# Mutating a nanobody against a PqqD family chaperone

The target is a lasso peptide biosynthesis PqqD family chaperone from Amycolatopsis, or possibly one domain of it: MSFVFRKHVSLAETEFGAVLLDQRSGRYWEMNPTAALIVRALEAGETPERTAEIVAGKFAVDRDRSLADVSNIIGKIAAAGLLS

The starting binder is a 123-residue nanobody: QVQLQESGGGLVQAGGSLRLSCAASERSSSIYRMGWFRQAPGREREFLAQIRWSGGTTYYAESVKDRTTISRDNAKNTVYLEMNNLNADDTGIYFCAADSFISFGSPEEFDYWGQGTQVTVSS

The site combines a target strand, R27 to M31, with the following N32 and helical residues including T34, D69, I73, K76 and I77. The nanobody's CDR3 runs along the strand, CDR1 reaches toward target F59 and R65, and CDR2 lies by target F16. Numbering is sequential along each chain, not an antibody scheme, and mutations always refer to the binder.

All structures and changes in binding here are computed, and none has been checked by measurement.

## Trial 1: S100D

S100, in CDR3, hydrogen-bonds to target K76. Aspartate comes out ahead in the prediction, making S100D the best design so far. It forms a salt bridge with K76 and a hydrogen bond to target N72, while binder F101 loses touch with target A35. Pairing a carboxylate with the lysine plausibly explains the gain.

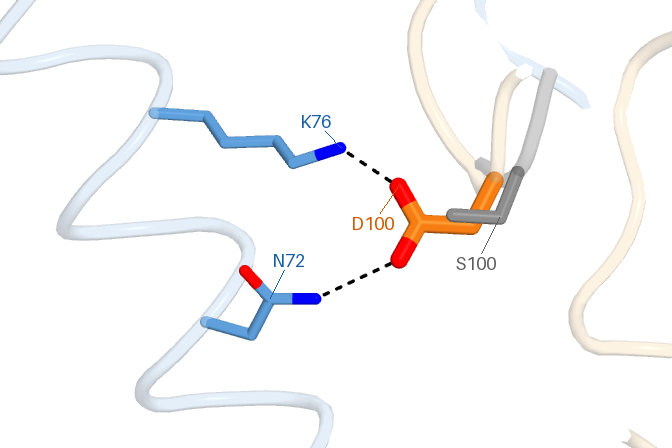
S100D beside target N72 and K76, with the old side chain gray, the new one orange and target residues blue. In every panel, a dashed line is a polar contact in that particular model; the text counts only contacts that most of the models share.

## Trial 2: D100T+I102S

D100 holds target N72 and K76, and nearby I102 packs against target W29, M31 and I77. The double mutant is a far poorer predicted binder. T100 only grazes K76, and S102 keeps just M31. A salt bridge and hydrophobic packing vanish together, so either loss could be responsible.

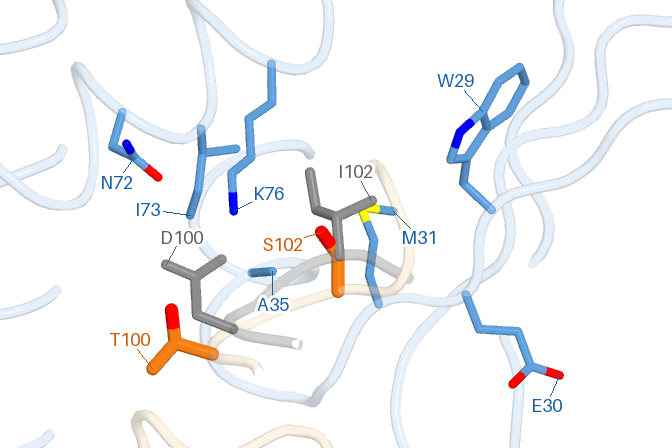
D100T+I102S with target W29, M31, N72 and K76.

## Trial 3: S29Q+R52K

In CDR1, S29 makes backbone hydrogen bonds to target N32 and T34 and rests on F59. R52, in CDR2, now only brushes target F16. The prediction is essentially level, and the pair is not kept. Q29 preserves the serine's contacts and K52 forms a salt bridge with target E30. Binder F101 and F104 pick up target A35 and K76 respectively, but D100 loses target N72, so gains and losses may cancel.

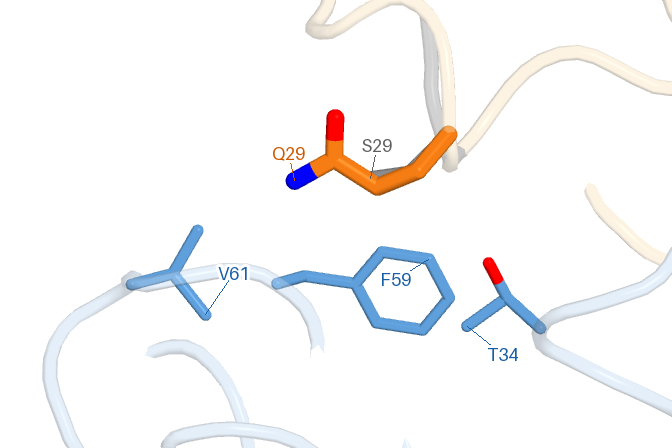
S29Q near target T34, F59 and V61.

## Trial 4: I31Y+F101N

I31, in CDR1, makes a backbone hydrogen bond to target N32. F101, in CDR3, pairs with the N32 backbone and lays its ring against target T34, D69 and I73. These mutations are predicted to weaken binding greatly, and no reliable complex emerges. Asparagine cannot supply the ring's nonpolar surface, though the bulkier Y31 could also contribute.

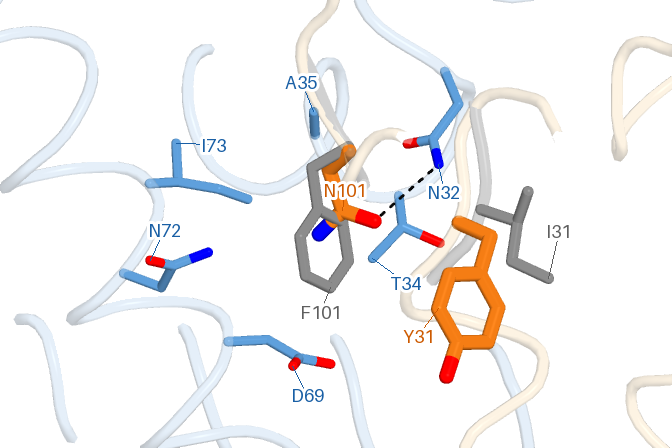
I31Y+F101N with target N32, T34, D69 and I73.

## Trial 5: D100S+G105R

D100 pairs with target K76, while G105, further along CDR3, hydrogen-bonds through its backbone to target Y28. The variant falls far behind in the prediction, with no trustworthy binding mode. Since the starting design docks with serine at 100, suspicion falls on arginine, which may crowd the target strand.

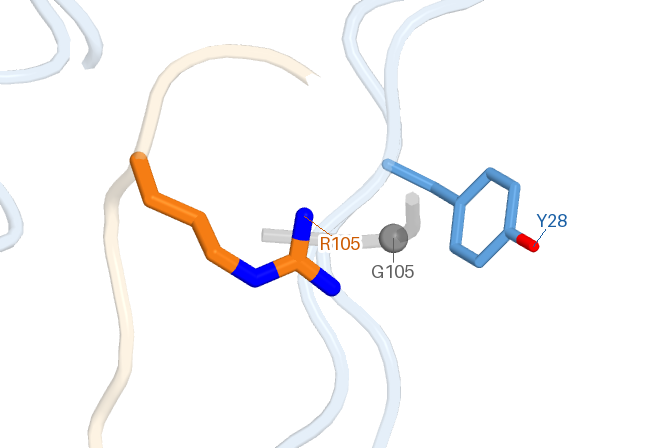
G105R overlaid on the earlier design's pose, beside target Y28.

## Trial 6: S103N

S103, in CDR3, pairs backbone to backbone with target E30. Asparagine is predicted to be harmful. The hydrogen bond survives, so the contacts do not explain the drop, though a larger side chain may sit less comfortably against the strand.

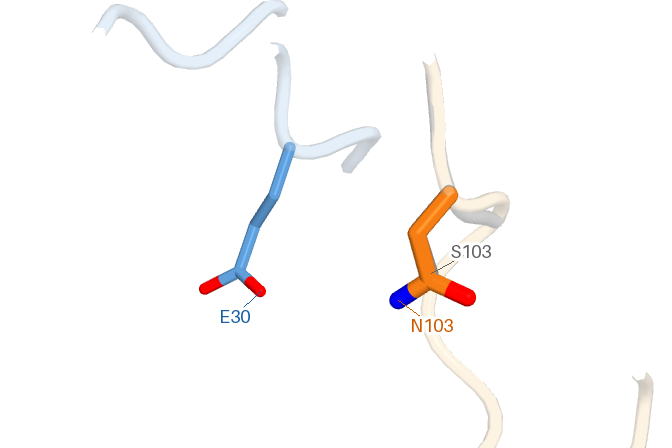
S103N next to target E30.

## Trial 7: F101Y

F101 sits against target T34, D69 and I73, its backbone bonded to N32. Tyrosine makes a much poorer predicted binder, and the model cannot place it with confidence. The only addition is a hydroxyl, which suggests that the ring's tip has little room or no partner for a polar group.

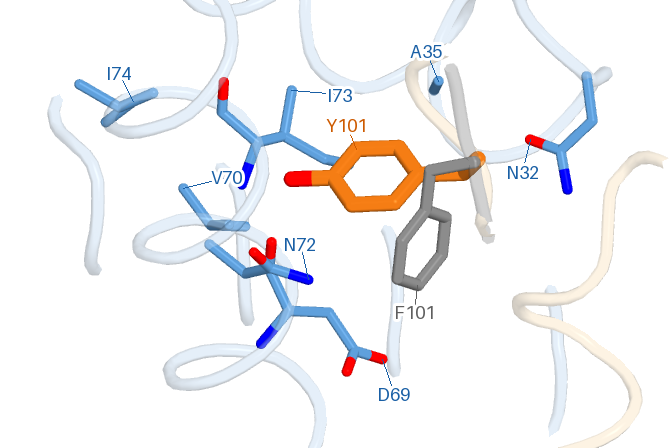
F101Y overlaid on the earlier design's pose, among target N32, A35, D69 and I73.

## Trial 8: R27Y+S54N

Binder R27, in CDR1, forms a salt bridge with target D69 and packs against V61 and the like-charged R65. S54, in CDR2, touches target F16 and P33. Together the mutations come out far behind in the prediction. Y27 keeps the packing but offers D69 only a hydrogen bond, and N54 loses P33. The salt bridge may be worth more than relief from R65, but the two effects cannot be separated.

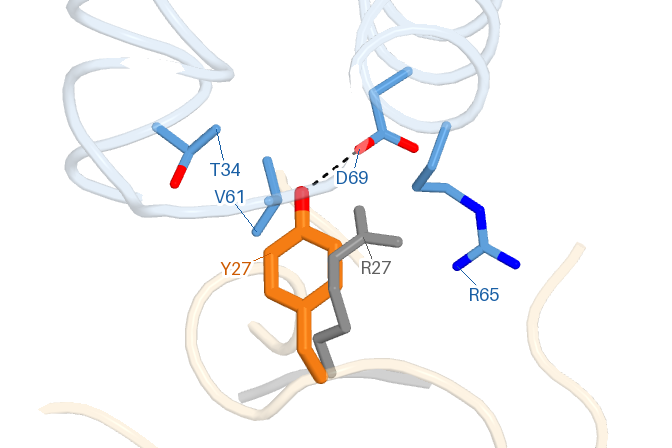
R27Y with target T34, V61, R65 and D69.

## Trial 9: G55A

G55, in CDR2, makes only glancing contact with target F16. Alanine is predicted to be harmless but no help, and is not carried forward. Its methyl group packs on F16, apparently too small an addition to matter.

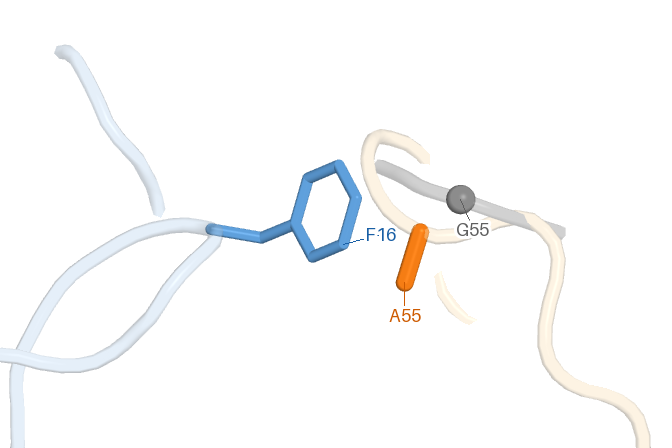
G55A beside target F16.

## Trial 10: F101D+G105F

F101 contacts target N32, T34, D69 and I73, and G105 bonds to target Y28. Predicted binding weakens sharply, leaving no dependable pose. Aspartate would remove the ring and put negative charge near D69, while phenylalanine adds bulk by the strand. Both are plausible culprits.

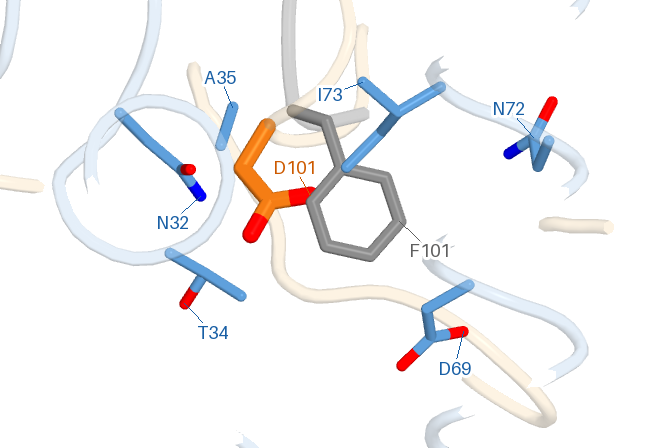
F101D overlaid on the earlier design's pose, near target N32, T34, D69 and I73.

## Trial 11: S103F

Here the serine paired with target E30 becomes an aromatic residue. The variant is far inferior by the score. F103 keeps the backbone bond and packs on E30, and binder F101 regains target A35, but D100 loses target N72. Together with S103N, this suggests that the position prefers a small side chain, even when a larger one adds contact.

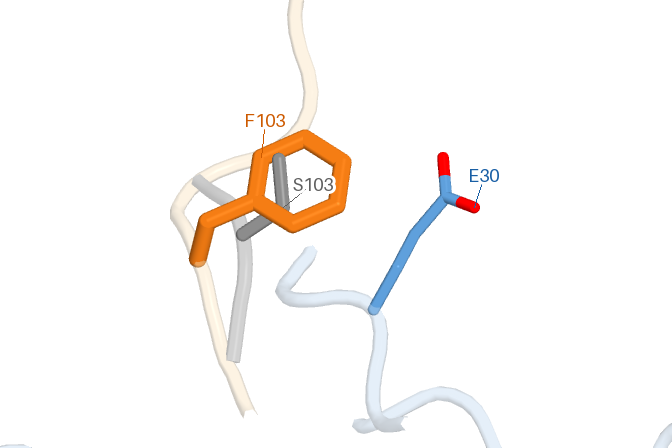
S103F next to target E30.

## Trial 12: I102S

The isoleucine lying on target W29, M31 and I77 is now replaced on its own. Serine is predicted to be very harmful, and no convincing complex forms. A small polar group probably leaves this hydrophobic patch unfilled. This mutation could by itself account for the drop in trial 2.

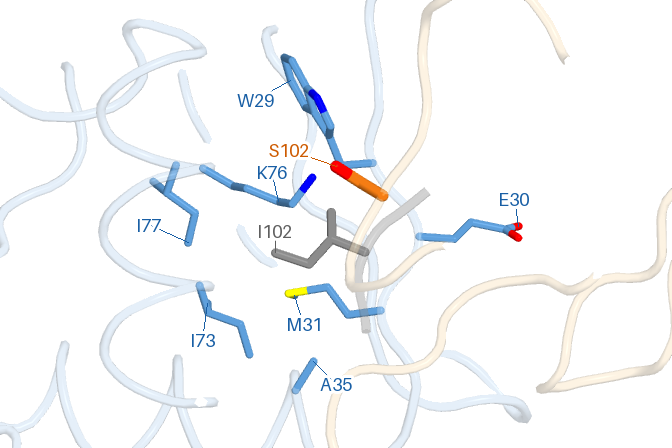
I102S among target W29, M31, I73 and I77.

## Trial 13: G55R+I102L

G55 skims target F16, and I102 covers target W29, M31 and I77. The pair lands far behind in the prediction, without a credible pose. Leucine is hydrophobic but branches differently, so shape may matter at 102. The long, charged R55 could equally be the cause.

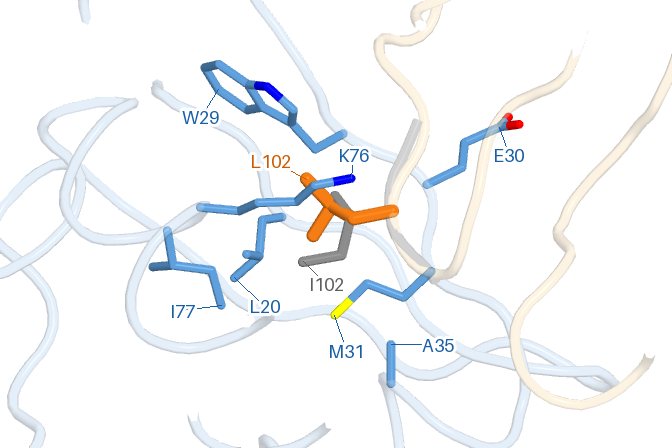
I102L with target L20, W29, M31 and I77.

## Trial 14: S29F

S29 lies against target F59 and makes backbone hydrogen bonds to N32 and T34. Phenylalanine is predicted to weaken binding severely, and the docking becomes uncertain. Flexible glutamine was accommodated in trial 3, so the likely problem is a rigid, bulky ring displacing CDR1.

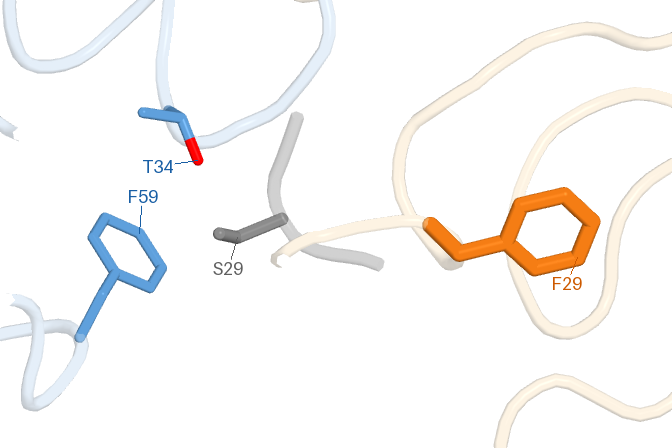
S29F overlaid on the earlier design's pose, by target T34 and F59.

## Trial 15: G105F

G105, hydrogen-bonded to target Y28, now changes alone. The result is a poorer predicted binder. F105 keeps the backbone pairing and packs on Y28, but its other hydrogen bond to Y28 goes, as does the one from binder D100 to target N72. The loop may shift to fit the ring. This milder drop suggests that F101D added to the damage in trial 10.

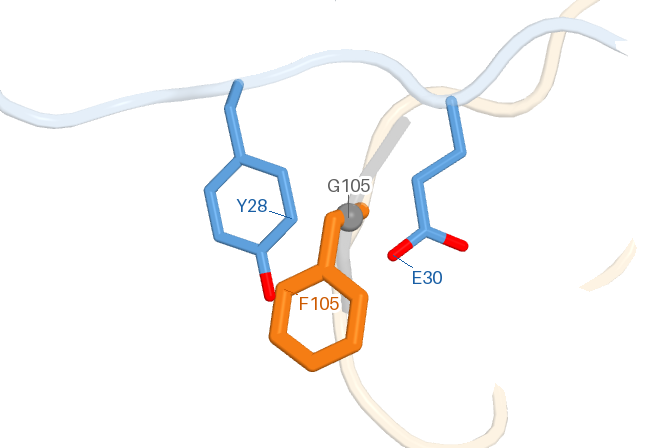
G105F beside target Y28 and E30.

## Trial 16: I102R+G105M

I102 packs on target W29, M31 and I77, and G105 lies along target Y28. Predicted binding is much weaker, with no well-defined complex. Arginine would bring charge into a hydrophobic patch, and methionine may crowd the strand. Neither is tested alone.

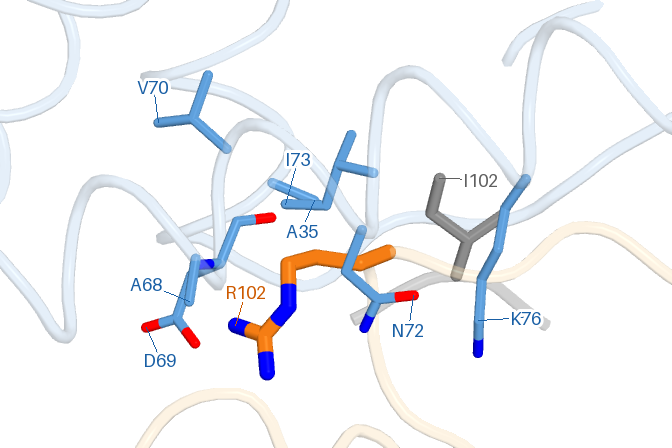
I102R overlaid on the earlier design's pose, near target A35, D69, I73 and K76.

## Trial 17: D100Y+F104R

D100 engages target N72 and K76, and F104, also in CDR3, packs on target W29. This pair is predicted to strengthen binding greatly and becomes the best design so far. Y100 gives up the aspartate's contacts for a backbone hydrogen bond to K76, R104 still packs on W29, and binder S30 gains a backbone hydrogen bond to target N32.

Arginine against tryptophan could provide a cation–π interaction, but the contacts do not readily explain so large a gain, and neither mutation can take sole credit. The salt bridge from trial 1 is evidently dispensable in this combination.

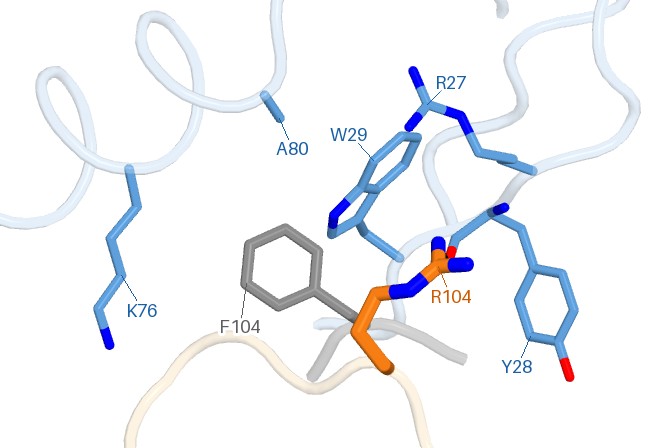
F104R with target R27, Y28, W29 and K76.

## Trial 18: G55Y

In the Y100/R104 design, G55 still makes little contact with target F16. Tyrosine comes out behind in the prediction. It packs on F16, but binder S54 loses its own contact there, so the ring seems to displace its neighbor.

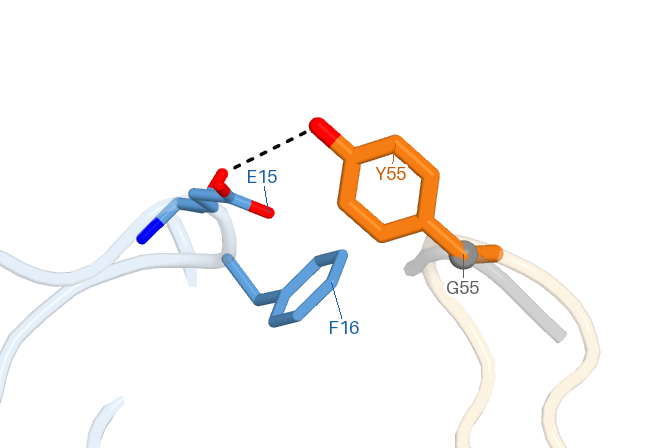
G55Y beside target E15 and F16.

## What the target wants

The best design overall carries S100Y+F104R relative to the start. It is a far better predicted binder, with a confidently modelled interface.

Its sequence is: QVQLQESGGGLVQAGGSLRLSCAASERSSSIYRMGWFRQAPGREREFLAQIRWSGGTTYYAESVKDRTTISRDNAKNTVYLEMNNLNADDTGIYFCAADYFISRGSPEEFDYWGQGTQVTVSS

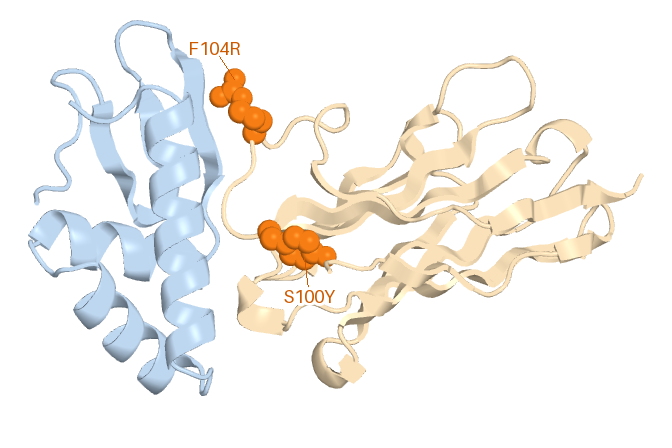
The final complex, with the target pale blue, the binder pale orange and side chains that differ from the start as orange spheres.

The predictions favor a CDR3 that pairs with the target's backbone at E30 and N32 while filling the adjacent nonpolar surface. That calls for phenylalanine at binder 101, against target T34, A35, D69 and I73, and isoleucine at 102, against target W29, M31, I73 and I77. Binder 103 and 105 do best as small serine and glycine. Tyrosine at 100, by target K76, and arginine at 104, on target W29, are favored as a pair.

In CDR1, the favored design keeps salt bridges from binder E26 to target R65 and from binder R27 to target D69. It also keeps backbone hydrogen bonds from binder 29 to 31 to target N32, and binder Y32 against target E30. In CDR2, small residues at 54 and 55 suit target F16.

The predictions argue against polar or charged replacements at binder 101 and 102, even a single added hydroxyl at 101, and against aromatic bulk at 29, 55, 103 or 105. Extra packing alone is a poor guide on this surface, since it often comes at the expense of an existing contact.